# Swaps in a nanobody against a clostridial HPt domain

The target is an HPt domain-containing protein from Clostridia.

Target sequence: MDLNTILELKGAGVDIEGALRRFSGNSVLYEKFLKKFLTDSTFSQITKAFEGENREDALMATHTLKGVTANLGMDRLFNISSFMVDHIRADRFDEAAGAYPELEKAYKEICRILAND

Starting nanobody, numbered sequentially rather than by an antibody scheme: EVQLVESGGGLVQPGGSLRLSCAASGRTSYLLAMAWYRQAPGKGRELVAGIAFYIFDFYADSVKGRFTISRDNAKNTLYLQMNSLRPEDTAVYYCVASTRPVNIGIGVPPEDYDYWGQGTLVTVSS

Folding the sequences together gives this model.
């Protein structure tokens, strides 16, 4: 992963050093999962679940994204998805749905950066 | 309170195949990772393969290319397809799960997993 991509990820709130500690310094494995994130269907599942107002599907897909982004160090996405999970669990589905535009913006920024590497 | 029940162990000849299953029940909504560990006689527990949120699959080097992990989220069931089995794969295989972020890198200690099944014996012998 080149220096420009690293700097852009850090500028988008990715804690690369923290993620690498979770991967025991295995940068090749970390890069593999960054690429898998780019092609993963979890975000599209979130979109469908909120469009269909399906609380169980929204909770499962958003909780999945929270876990993925925690491991990859994508702190902005982690914080937004964590907020959404907490609100779905607290029976505040509309509050969670209100965060979707911010989640989408953060998601697209990460994907733009990863696609240009 | 999560219960993990393994099945599919048995006796198989070298080169053969087995499929292990692990059914998870109880408070499974917040499981972040599931994995298989194994323990051969006189040895410590070692990671075989794991999967976090059905996206982060990871394997011990000794099983890469021979074993495939998968998870059916609708059934809360973890699978391990074991192909091209060798005598050194003989062990008790444990299904494990965690509600915490886990270190996916090589050498992850077993104490990072909160829940353990009772194990299923796999014997690879002529």

Every structure and every effect on binding described here is computed, not measured.

## I55V and N103H

Predicted affinity falls with this pair of swaps. In the parent, I55 of CDR2 rests against the target's D40 and V68 and makes a backbone hydrogen bond to its K36, while N103 of CDR3 hydrogen-bonds to target S24. The candidate has no reliable pose, and neither swap can be singled out.

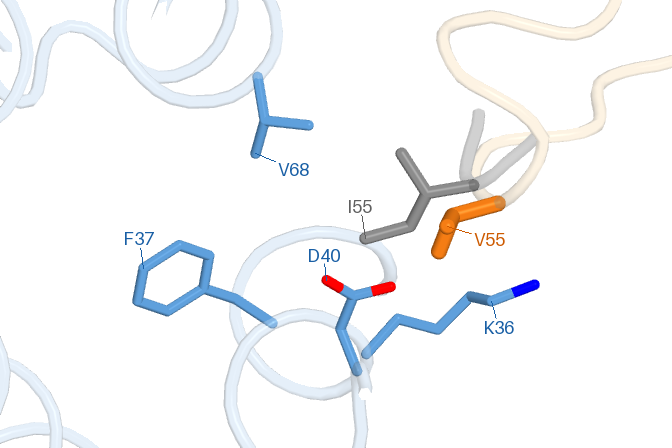
I55V near target K36, F37, D40 and V68, with the old side chain gray, the new one orange and target residues blue. Dashes in these pictures mark polar contacts in a single prediction; the text goes by what most predictions agree on, which may be fewer bonds.

## Y54A

This candidate is predicted to bind more tightly and becomes the parent. The CDR2 tyrosine lies against target T64, which alanine only grazes. Since less contact does better, the ring may be too bulky for this spot on the helix.

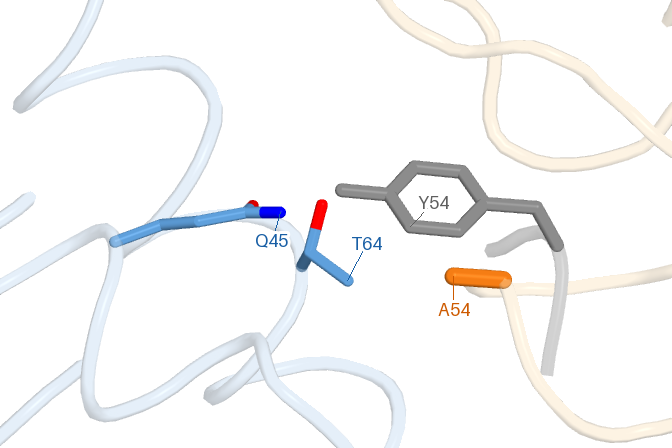
Y54A beside target Q45 and T64.

## I104F

The ranking is essentially unchanged, so the parent keeps isoleucine. This CDR3 side chain trades contact with target F23 for N71, and binder L32 loses its packing against target H63. The larger group seems to rearrange contacts without net benefit.

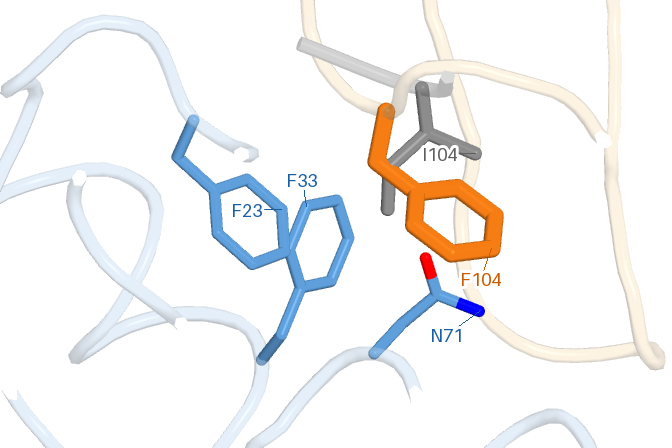
I104F with target F23, F33 and N71.

## F53L, D57Y and N103L

Together these rank far worse. In the parent, F53 covers target G67, D57 forms salt bridges with target K32 and K36, and N103 brushes target R22. Tyrosine cannot replace the charge facing those lysines, a plausible cost, though the candidate cannot be placed reliably enough to check.

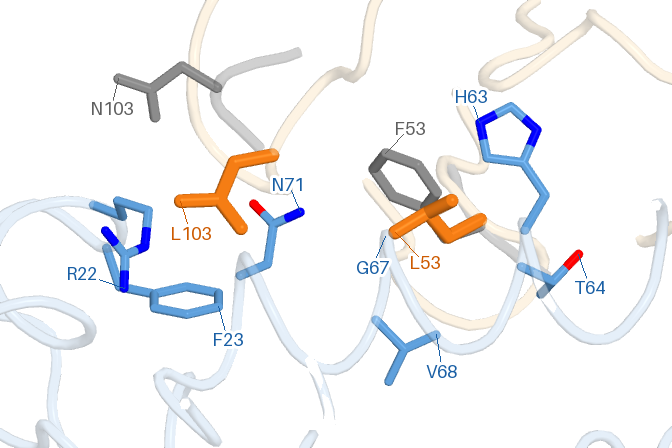
F53L and N103L laid onto the parent's pose, with target residues including R22 and G67.

## L32D

Predicted affinity rises, and the swap is carried forward. In CDR1, leucine simply leans on target H63, whereas aspartate hydrogen-bonds to it. A polar partner probably suits the imidazole better than a hydrocarbon does.

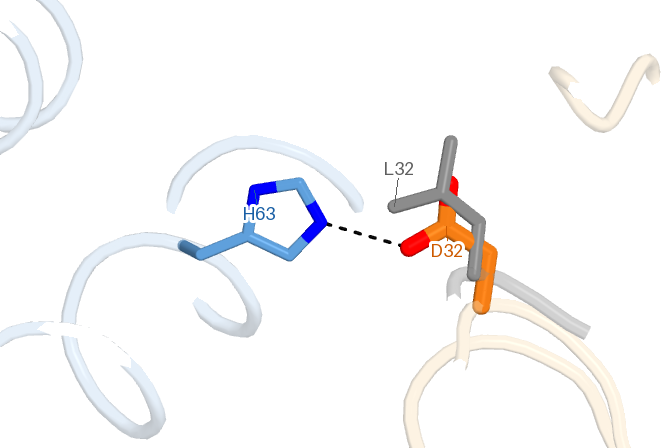
L32D next to target H63.

## F53V, A54Y and F56I

This candidate underperforms badly in silico and has no dependable pose. The parent's F56 sits in a largely hydrophobic pocket formed by target F23, F33, V68, N71 and L72. Both that ring and the one over target G67 give way to smaller, branched groups, while the less favored tyrosine returns at 54. Any of these could contribute.

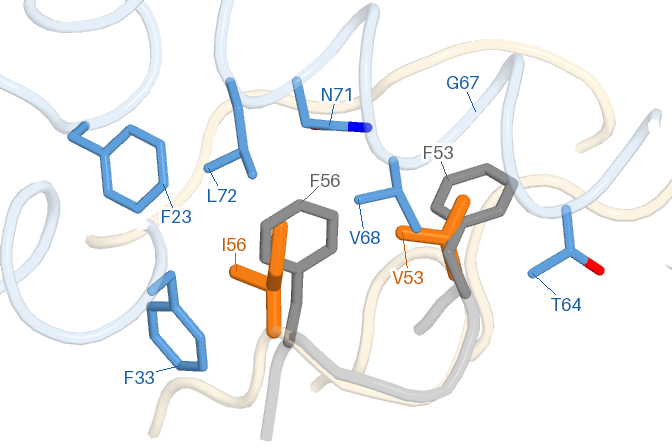
F56I and F53V among target residues including F33, G67 and V68.

## F56V and N103D

Predicted affinity falls sharply. No convincing complex emerges, but valine is presumably too short to fill the F56 pocket. The parent's N103 only skims target R22, making the lost ring the likelier cause, although the pair does not isolate it.

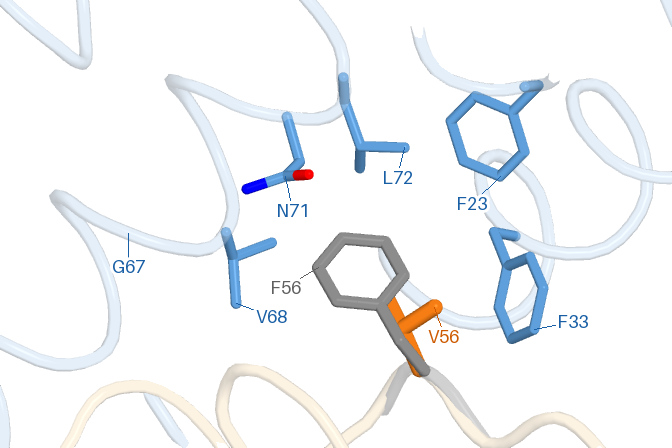
F56V with target F23, F33, G67, V68, N71 and L72.

## F56Y

With one added hydroxyl, the nanobody is predicted to bind much more weakly. Tyrosine keeps target F33 and V68 but leaves F23, N71 and L72, instead meeting K36 and hydrogen-bonding to D40. The pose shifts: binder F53 gains target V68 and binder I104 gains target F33, while binder Y30 loses target R89. The pocket apparently accommodates the hydroxyl poorly, and the new contacts do not compensate.

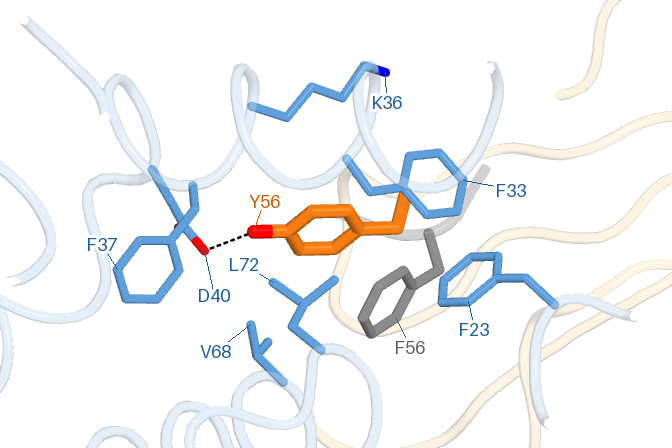
F56Y amid target residues including F33, K36, D40 and V68.

## F56V and G105T

The candidate ranks far worse, with no trustworthy pose. Valine again removes the pocket's ring. The parent's G105, in CDR3, shares a main-chain hydrogen bond with target R22, which threonine might disturb by restricting the loop.

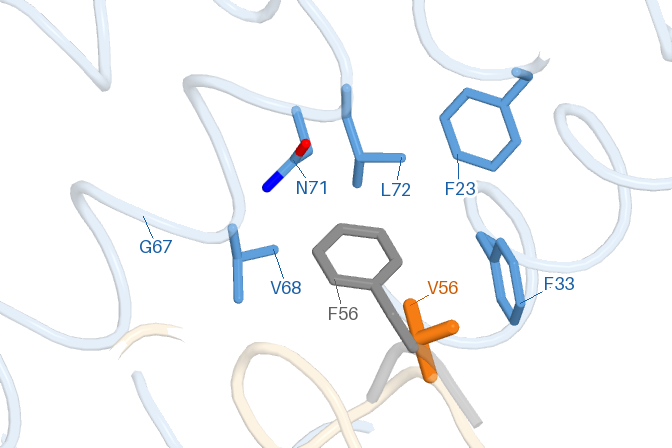
F56V facing target residues including F23, F33 and L72.

## F53G

This swap alone sends predicted affinity steeply down. Target G67 has no side chain, leaving a flat patch of helix for the parent's ring to cover. Glycine opposite glycine would leave that space empty, which may be why the candidate finds no settled pose.

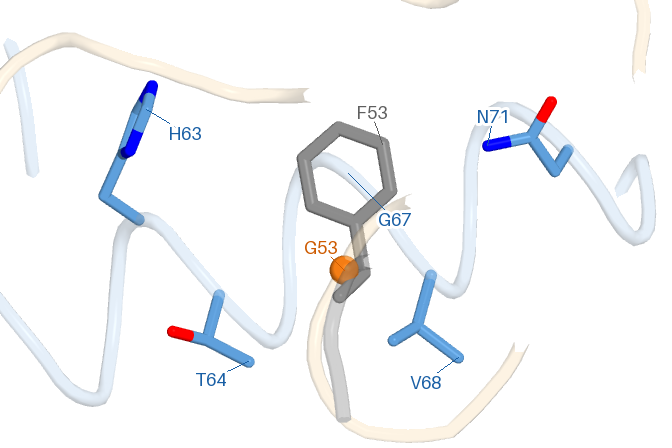
F53G opposite target H63, T64, G67, V68 and N71.

## F56T

Much weaker binding is predicted, and the pose is uncertain. Small, polar threonine seems a poor substitute for a ring that reaches from target F23 and F33 to V68 and L72. Here the loss belongs to position 56 alone.

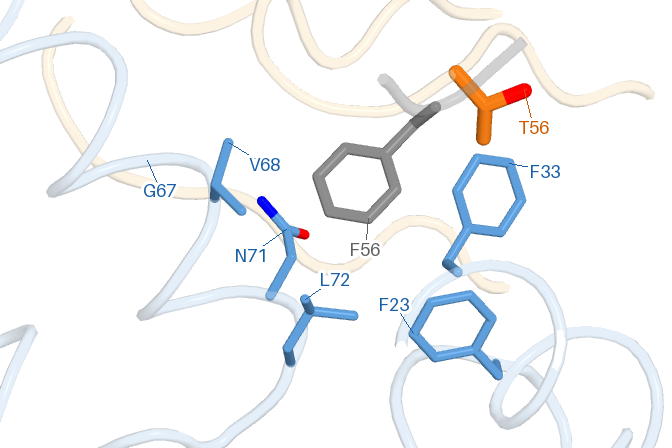
F56T with target residues including F23, F33, V68 and L72.

## Y30T, F53I and F56L

These swaps underperform by a wide margin in silico, yielding no reliable complex. They remove the rings that meet target R89, G67 and the hydrophobic pocket, respectively. Hydrophobicity alone may be insufficient at 53 and 56, though the simultaneous change at 30 clouds that reading.

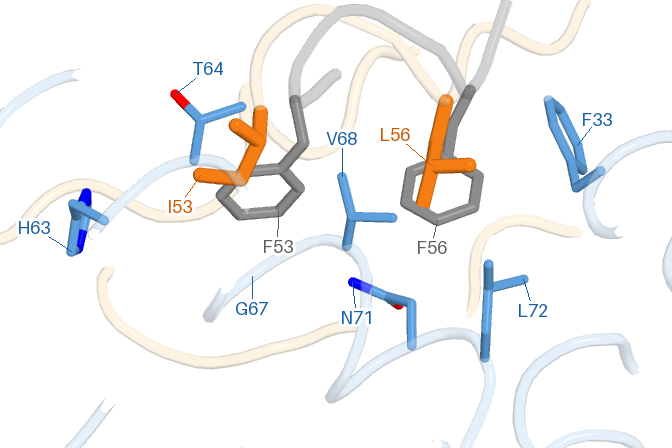
F56L and F53I near target residues including F33, G67 and V68.

## P101A and V102G

The candidate outperforms the parent in silico and replaces it. Neither proline nor alanine at 101 holds a steady contact, but where V102 grazes target N71, G102 makes a backbone hydrogen bond to it. Binder S29, F53 and I55 also gain packing against target M60, V68 and K36, respectively. A more flexible CDR3 may let the nanobody settle closer, though the credit cannot be divided.

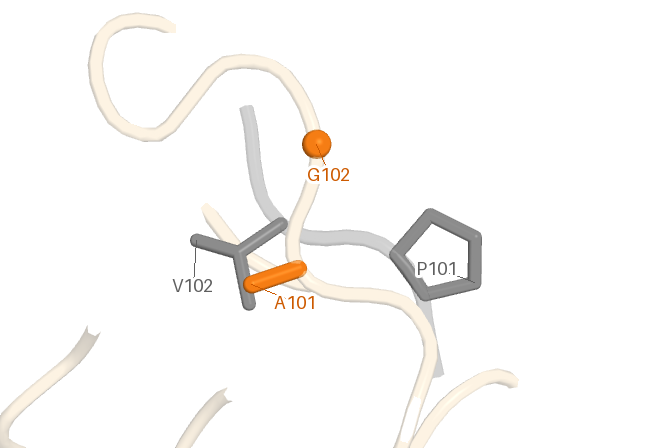
V102G and P101A, with no target residue near enough to draw.

## Y30S and D57S

Predicted affinity drops a long way. Neither serine engages the target steadily, so packing against its L59 and R89 disappears along with the salt bridges to its K32 and K36. The backbone hydrogen bonds from binder I55 and G102 also go, as does the contact of I104 with target N71, suggesting a wider loosening.

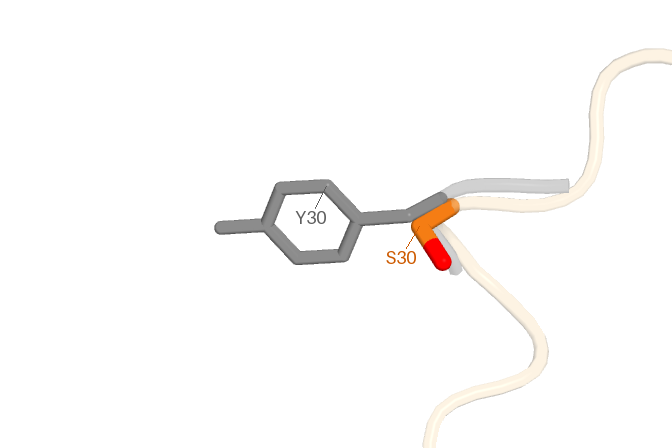
Y30S with the parent laid onto the new pose and no target residue within drawing range.

## Y30Q, D32Q and N103S

This combination ranks far below the parent. It alters residues that touch target L59 and R89, hydrogen-bond to target H63 and lie against target R22. Without a credible pose, the contacts cannot say which change matters most.

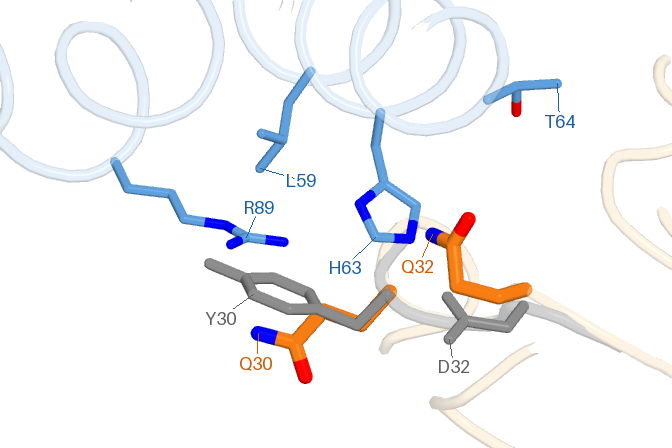
D32Q and Y30Q laid onto the parent's pose, beside target L59, H63, T64 and R89.

## S29N, D57M and G102H

The candidate is predicted to bind more weakly. N29 lacks serine's hydrogen bond to target E56, M57 gives up both salt bridges, and H102 merely brushes target N71. Binder I55 again loses its backbone bond to target K36, hinting that D57 helps hold this stretch of CDR2 in place.

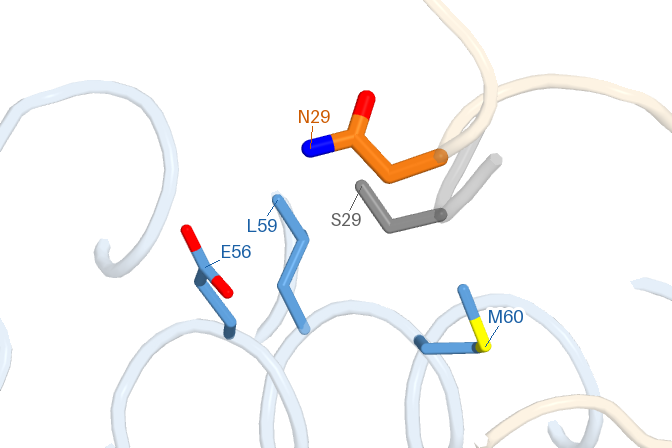
S29N near target E56, L59 and M60.

## Y30G, A54V and G105H

Predicted affinity rises, and all three swaps are kept. V54 packs against target T64, which alanine hardly reaches, and H105 lies against target F23 and L29, where glycine only skimmed R22. Framework N73 now meets target M60 and hydrogen-bonds to T64.

These gains apparently outweigh the losses: position 30 leaves target L59 and R89, F53 leaves target V68, G102 loses its bond to target N71, and N103 no longer rests on target R22. No swap is isolated, but doing without Y30 here points toward D57S as the costlier of the earlier two serines.

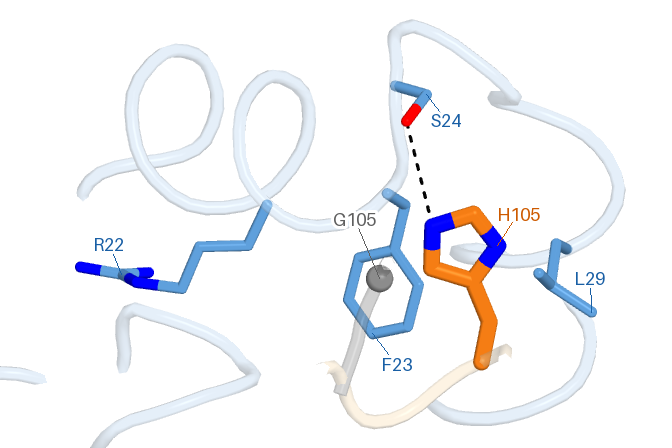
G105H with the parent laid onto the new pose, beside target R22, F23, S24 and L29.

## The final design and what the target wants

That last candidate is the best overall and ranks far better than the start, from which it differs by Y30G, L32D, Y54V, P101A, V102G and G105H.

Final sequence: EVQLVESGGGLVQPGGSLRLSCAASGRTSGLDAMAWYRQAPGKGRELVAGIAFVIFDFYADSVKGRFTISRDNAKNTLYLQMNSLRPEDTAVYYCVASTRAGNIHIGVPPEDYDYWGQGTLVTVSS

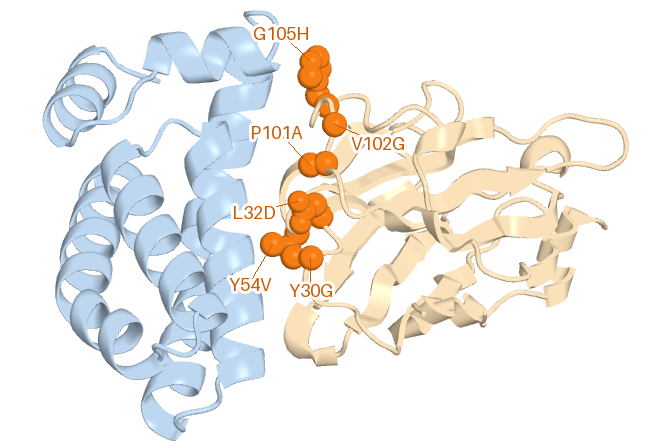
The final complex, with the target pale blue, the binder pale orange and side chains that differ from the start as orange spheres.

The predictions favor an interface carried by CDR2. They call for phenylalanine at 56 in the hydrophobic pocket, phenylalanine at 53 over target G67, and aspartate at 57 facing target K32 and K36. Between these, I55 supplies packing and a backbone hydrogen bond, while 54 does well with a small hydrophobic side chain.

Around that core, the predictions favor aspartate at 32 as a hydrogen-bond partner for target H63. In CDR3, I104 and H105 cover target F23, and small residues suit 101 and 102, although the evidence for 101, 102 and 105, as for 57, comes only from combined swaps.

The clearest things to avoid are shrinking either CDR2 phenylalanine and adding a hydroxyl at 56. Removing the charge at 57 or placing a bulky ring at 54 also accompanies weaker predicted binding.